The target is MliC, the membrane-bound lysozyme inhibitor of c-type lysozyme, from Bacteroidota.

Target sequence: MKTKLIFTSACLLLMSAMSYAQSVGGKKDKHGCLTSAGYTFSILKNDCVRLFEEKIKLDEVKPKKSYTSFAAVIFSDDQKKAEVFLPGLKSSLILARTGTKGKYAWKRGNLTLSDQNGYELKRGNALIYKAK

Starting minibinder sequence: MSEEEIQRAKENYENFQEIKEMIQEIKESGVVDKEKIEDIKVMLLIQAVFEPEPNPYFLEQMKEPKEMLKEVQ

Backbone model:
Amino acid sequence: MKTKLIFTSACLLLMSAMSYAQSVGGKKDKHGCLTSAGYTFSILKNDCVRLFEEKIKLDEVKPKKSYTSFAAVIFSDDQKKAEVFLPGLKSSLILARTGTKGKYAWKRGNLTLSDQNGYELKRGNALIYKAK
Amino acid sequence: MSEEEIQRAKENYENFQEIKEMIQEIKESGVVDKEKIEDIKVMLLIQAVFEPEPNPYFLEQMKEPKEMLKEVQ
């Protein structure tokens, strides 16, 4: 008769472990990208991507914090658009190409991405990210 | 105060002035330029993201451009 009480308590402990596993499970953004696994939505690819796997990454210049962050860049096939992923922003930014062949830049607002001396991202006149 | 902190404060001030100038241009045009308004919103968002530990002076500087932007929408 008392063995039934012990069995019931074991089931409750198992349910608690399952709840913990669910809370550690995936979190998704509005595009269905699994953010807990490092996925974010790319407008140009129309798909979820992991930014640390992207080939174009820029390191933060003079970080205010004790750790360094990175920005990522994805170009359109025709290179007329650059999609820039900034730390702290939930959505990427599309920059439009300006200039002439060999001197292209991609701009939006006061952001400028250039590739004259490796990839550089400026805000106004300030260099904020630079490729290794 | 370090040279880097002084330079960053100067850059923040200049960015806020540029934002206010862009809003004033929209206001003077009399046209609701939705694309330029969206670019200004992005500039303000980036301004906030690049100042993760804002002082009261920076926070005060954010107020005017935000209010001016409402007036042209």

All structures here are computed models of the complex, and the binding outcomes are predictions drawn from them, not measurements.

The first mutant has tyrosine in place of the binder's Met43 and arginine in place of its Glu53. The predicted effect is strongly negative. Met43, on helix 2, lies against the target's Gly109 and Asn110, while loop residue Glu53 grazes target Lys64. The mutant cannot be placed reliably. A rigid ring may crowd the target loop, or arginine may repel the lysine.

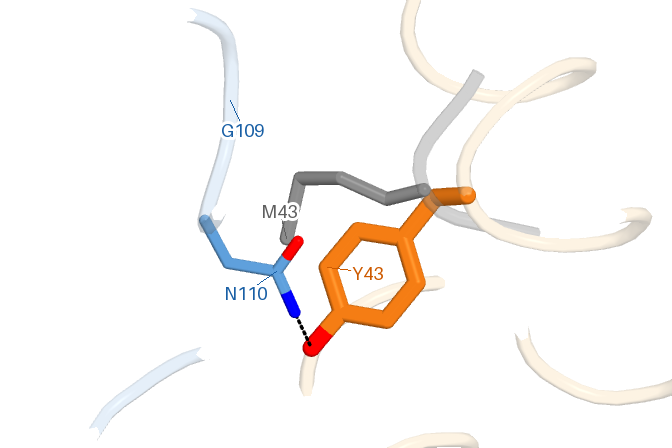
Tyrosine in place of Met43 beside target Gly109 and Asn110, with the old side chain gray, the new one orange and target residues blue. In every panel, a dashed line is a polar contact in that particular model; the text goes by what most predictions agree on, which may be fewer bonds.

Aspartate in place of Asn12, with tryptophan in place of Pro52, has a negative predicted effect. Asn12, on helix 1, hydrogen-bonds to target Arg123, and loop residue Pro52 rests against target Lys64. The new binding position is uncertain, and neither substitution can be singled out.

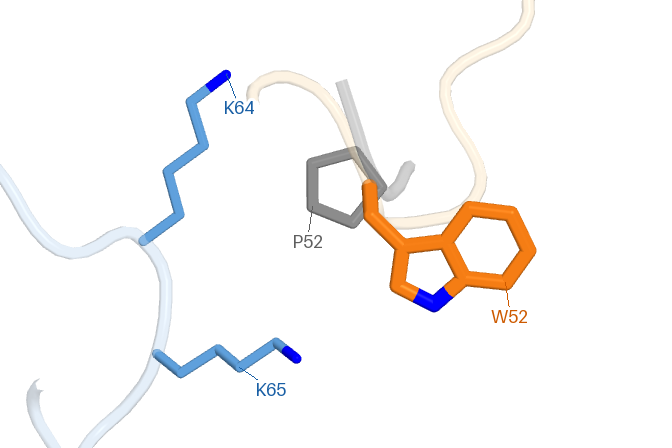
Tryptophan in place of Pro52, with target Lys64 and Lys65.

With aspartate in place of Ile46, on helix 2, the predicted effect is large and negative. Isoleucine nestles against target Leu86 and Leu111, with a backbone hydrogen bond to Arg123. The mutant has no dependable binding position, probably because burying a charge among leucines is costly.

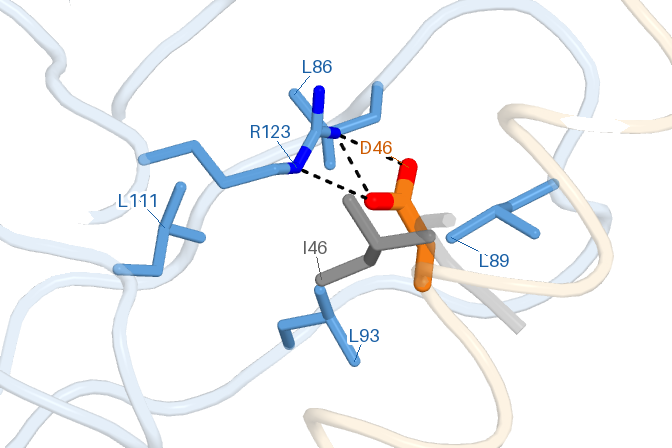
Aspartate in place of Ile46, with target Leu86, Leu111 and Arg123.

Threonine in place of Asn15, on helix 1, is predicted to be neutral. Asparagine brushes target Asn110, Arg123 and Gly124; threonine brushes only Asn110, while the binder's Ile46 gains contact with Arg123. These light contacts seem to matter little. The starting sequence remains the best design so far.

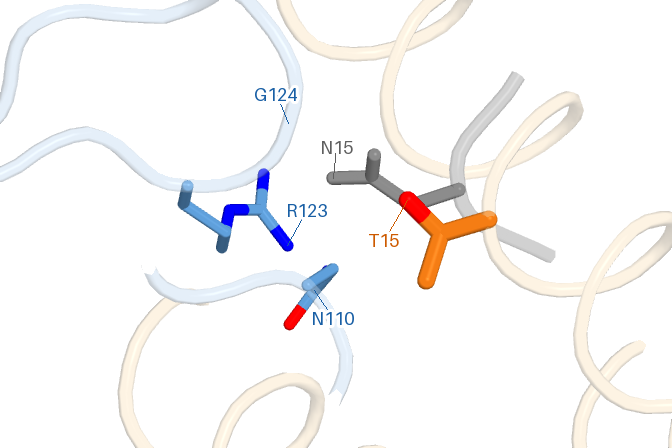
Threonine in place of Asn15, with target Asn110, Arg123 and Gly124.

For leucine in place of Arg8, on helix 1, the predicted effect is negative. Arginine lies along target Lys64 despite their like charges, whereas leucine hardly reaches it. The binder's Glu11 and Ile46 also lose contact with target Ala126 and Leu86, respectively. The lost packing apparently outweighs both the relief from repulsion and new contacts elsewhere, including a backbone hydrogen bond between binder Phe50 and target Lys64.

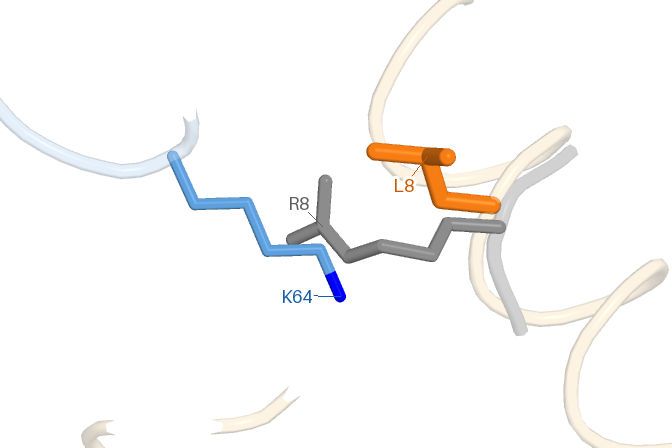
Leucine in place of Arg8, with target Lys64.

The next mutant combines alanine in place of Glu11 with tyrosine in place of Met43. Its predicted effect is sharply negative. Glu11, on helix 1, originally meets target Ala126, but this mutant finds no convincing placement. Tyr43 has now accompanied two large setbacks, suggesting that the target's Gly109 loop accommodates flexible methionine better, though tyrosine is never tested alone.

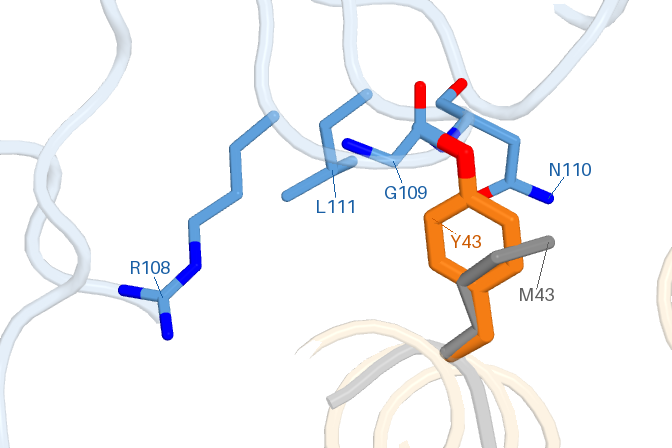
Tyrosine in place of Met43, with target Arg108, Gly109, Asn110 and Leu111.

Leucine in place of Ile46 has a positive predicted effect. It keeps the contact with target Leu111 and trades Leu86 for packing against Arg123. The backbone hydrogen bond to Arg123 disappears, as do binder Asn12's bond to that arginine and Glu11's packing with target Ala126. Leucine's shape and greater helix preference may compensate. This becomes the best design so far.

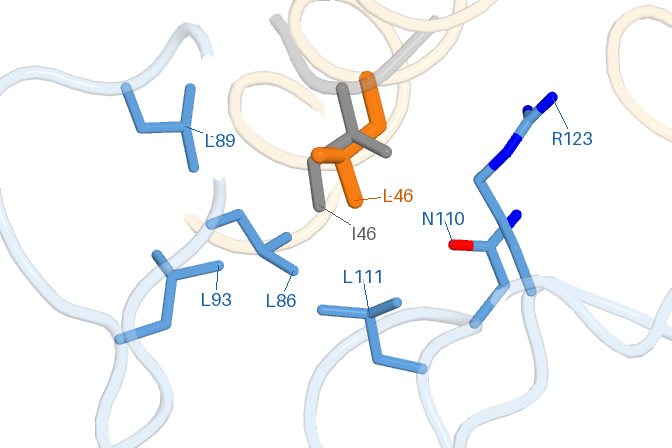
Leucine in place of Ile46, with target Leu86, Leu111 and Arg123.

With leucine in place of Val42 and tyrosine in place of Leu46, the predicted effect is heavily negative. These residues sit one turn apart on helix 2, Val42 against target Leu93 and Leu46 against Leu111 and Arg123. No reliable complex emerges. Enlarging both plausibly overfills the hydrophobic patch.

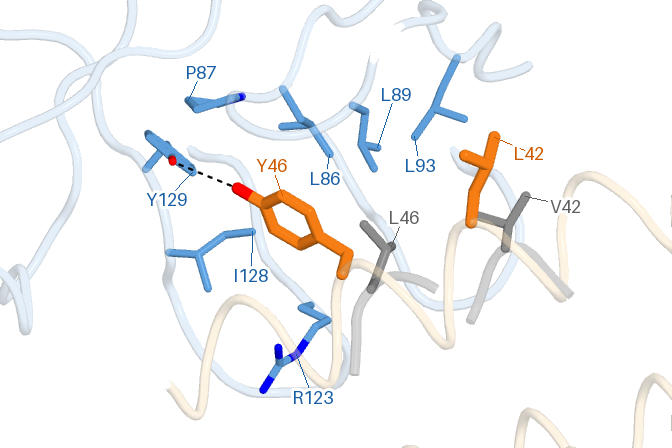
Leucine in place of Val42 and tyrosine in place of Leu46, with target Leu86, Leu89, Leu93 and Arg123.

Leucine in place of Glu18, together with tyrosine in place of Gln47, also has a strongly negative predicted effect. Glu18, on helix 1, only skims target Asn110, while Gln47, on helix 2, hydrogen-bonds to target Arg123. The mutant's placement is unresolved. Losing glutamine's amide is a plausible cause, but the pairing leaves this open.

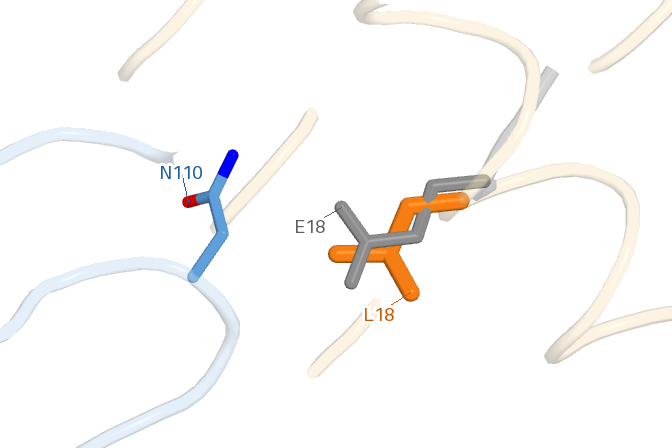
Leucine in place of Glu18 near target Asn110, with the mutant laid onto the earlier design's pose.

Tyrosine in place of Val42 is tested alone, and the predicted effect is markedly negative. Valine's fit against target Leu93 gives way to an uncertain binding position. The space here seems suited to a compact nonpolar side chain.

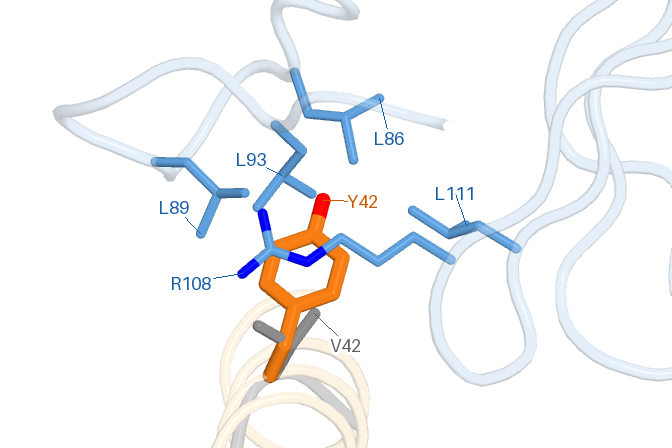
Tyrosine in place of Val42 near target Leu89, Leu93 and Arg108, with the mutant laid onto the earlier design's pose.

A mutant with leucine in place of Arg8 and tyrosine in place of Phe50 gives a negative predicted effect. On helix 2, tyrosine keeps phenylalanine's contacts with target Arg123, Ile128 and Tyr129 and adds a hydrogen bond to Tyr129. Leu8, however, loses arginine's hold on target Lys64. Since Leu8 was unfavorable alone, it may account for the decline.

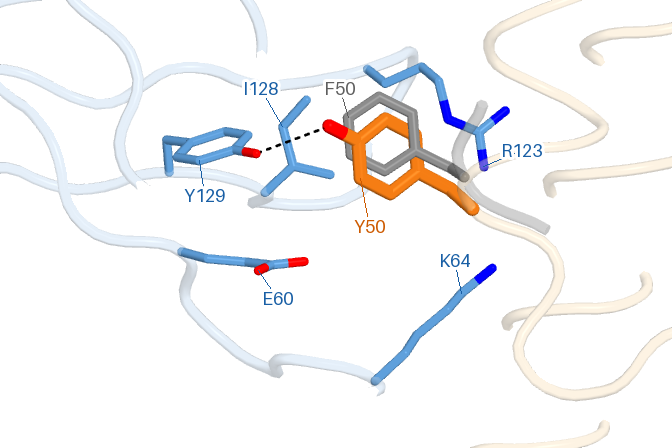
Tyrosine in place of Phe50, with target Arg123, Ile128 and Tyr129.

Tyrosine in place of Val32 and lysine in place of the binder's Glu64 together have a positive predicted effect. Position 32 lies in a loop and position 64 on helix 3, and neither consistently touches the target before or after. Contacts do not explain the gain. Both substitutions join Leu46 in the best design so far.

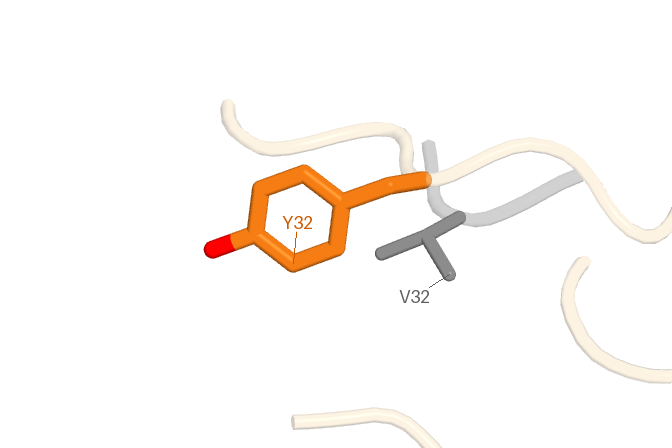
Tyrosine in place of Val32, with no target residue close enough to draw.

For leucine in place of Phe50, the predicted effect is essentially nil. Leucine keeps target Arg123 but loses Ile128 and Tyr129. Meanwhile, binder Asn12 regains its hydrogen bond to Arg123, and Leu46 exchanges packing against that arginine for a backbone hydrogen bond. These shifts may offset the missing ring. Phe50 is retained.

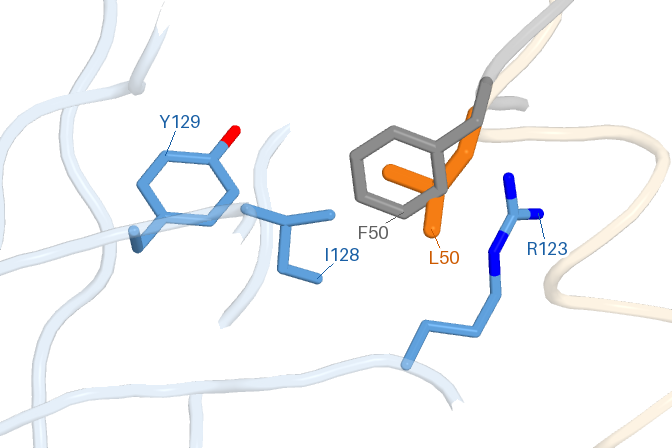
Leucine in place of Phe50, with target Arg123, Ile128 and Tyr129.

The predicted effect of aspartate in place of Glu4, with methionine in place of Leu46, is negative. On helix 1, Asp4 turns a glancing contact with target Lys62 into a salt bridge. Met46 keeps target Leu89 and gains Leu86, but gives up Leu111 and Arg123. That loss may outweigh the salt bridge, although the substitutions are not separated.

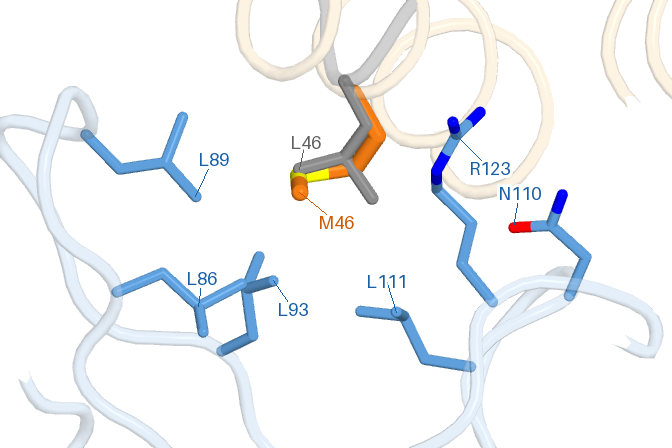
Methionine in place of Leu46, with target Leu86, Leu89, Leu111 and Arg123.

Glutamine in place of Val42 and glycine in place of Glu53 produce a large negative predicted effect. Beforehand, Val42 meets target Leu93 and Glu53 forms a salt bridge with target Lys65; afterward, the binder has no trustworthy placement. A longer, polar residue beside the leucine and the loss of the loop's charge could both contribute.

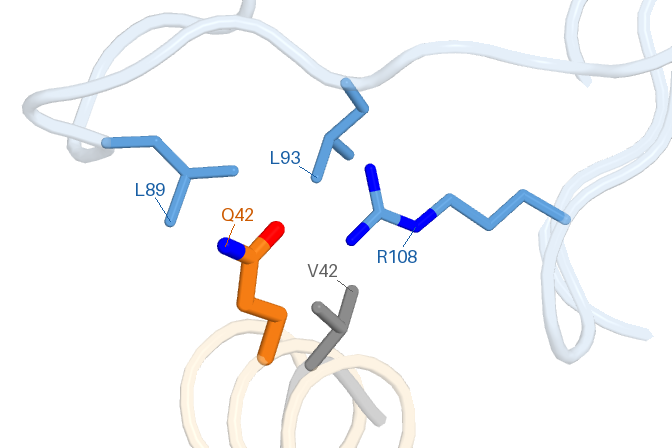
Glutamine in place of Val42, with target Leu89, Leu93 and Arg108.

With alanine in place of the binder's Pro65, the predicted effect is positive. Neither residue makes lasting contact with the target. Proline disrupts helical hydrogen bonding, so alanine may steady helix 3. Ala65 is carried into the best design so far.

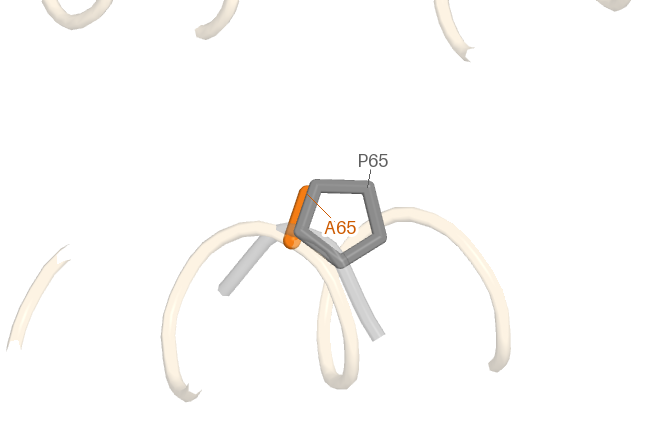
Alanine in place of Pro65, with no target residue close enough to draw.

Methionine in place of Glu11, paired with glutamine in place of Pro52, has a negative predicted effect. Glu11 now only grazes target Ala126, and methionine touches Ala126 and Arg123 just as lightly. Gln52 loosens proline's contact with target Lys64, and binder Arg8 stops packing there too. This may cost more than a new hydrogen bond from binder Asp39 to the target's Gly109 backbone returns.

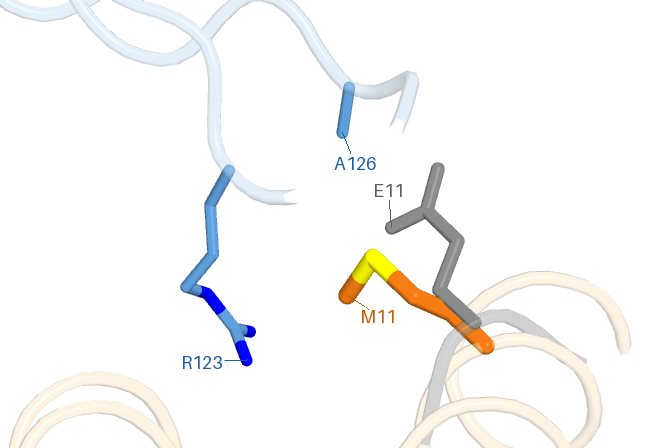
Methionine in place of Glu11, with target Arg123 and Ala126.

For tyrosine in place of Glu11 and glutamine in place of Glu18, the predicted effect is positive. Tyr11 turns the faint contact with target Ala126 into packing against both Asn125 and Ala126, while Gln18 skims Asn110 as glutamate did. Binder Glu14 gains a hydrogen bond to Asn125, and target Leu89 meets Leu46 instead of Val49. The broad ring plausibly helps seat helix 1 on the Asn125 loop, though its contribution is not isolated. Both substitutions are kept.

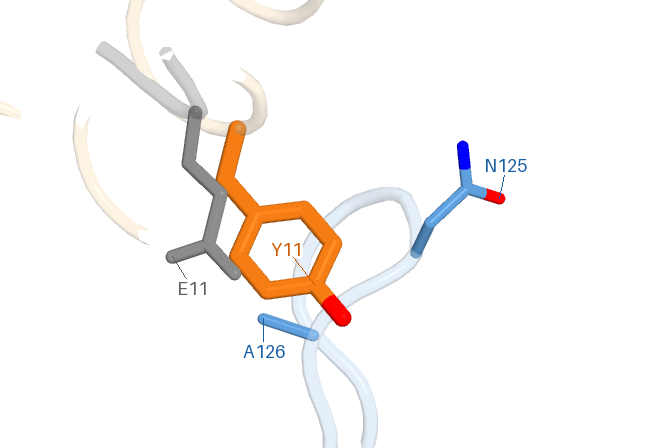
Tyrosine in place of Glu11, with target Asn125 and Ala126.

This mutant is the best design overall, carrying Tyr11, Gln18, Tyr32, Leu46, Lys64 and Ala65. Its interface is modeled with confidence, and its predicted binding is far better than that of the starting design.

Final sequence: MSEEEIQRAKYNYENFQQIKEMIQEIKESGVYDKEKIEDIKVMLLLQAVFEPEPNPYFLEQMKKAKEMLKEVQ

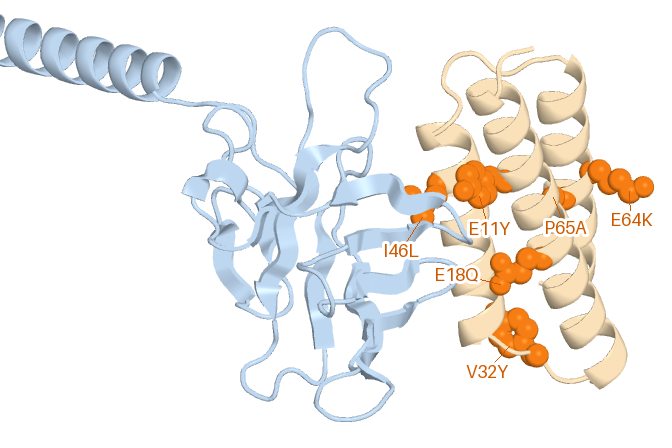
The final complex, with the target pale blue, the binder pale orange and side chains that differ from the start as orange spheres.

Against this target, the predictions favor a nonpolar face on helix 2: compact Val42 against target Leu93, flexible Met43 against Gly109 and Asn110, and leucine at 46 against Leu89, Leu111 and Arg123. Binder Leu45 and Val49 cover the target's Leu89 and Gly88. Phe50 reaches target Arg123, Ile128 and Tyr129, though leucine does about as well. Polar partners border this face, with binder Asp39 pairing with target Arg108 and Gln47 with Arg123.

On helix 1, the predictions favor long Arg8 alongside target Lys64 and, less certainly, an aromatic residue at 11 with Glu14 bonding to target Asn125. Away from the interface, they prefer alanine to proline in helix 3. They disfavor aspartate at 46, tyrosine at 42 and leucine at 8. Paired substitutions also caution against tyrosine at 43, 46 or 47, and against replacing Pro52 or Glu53.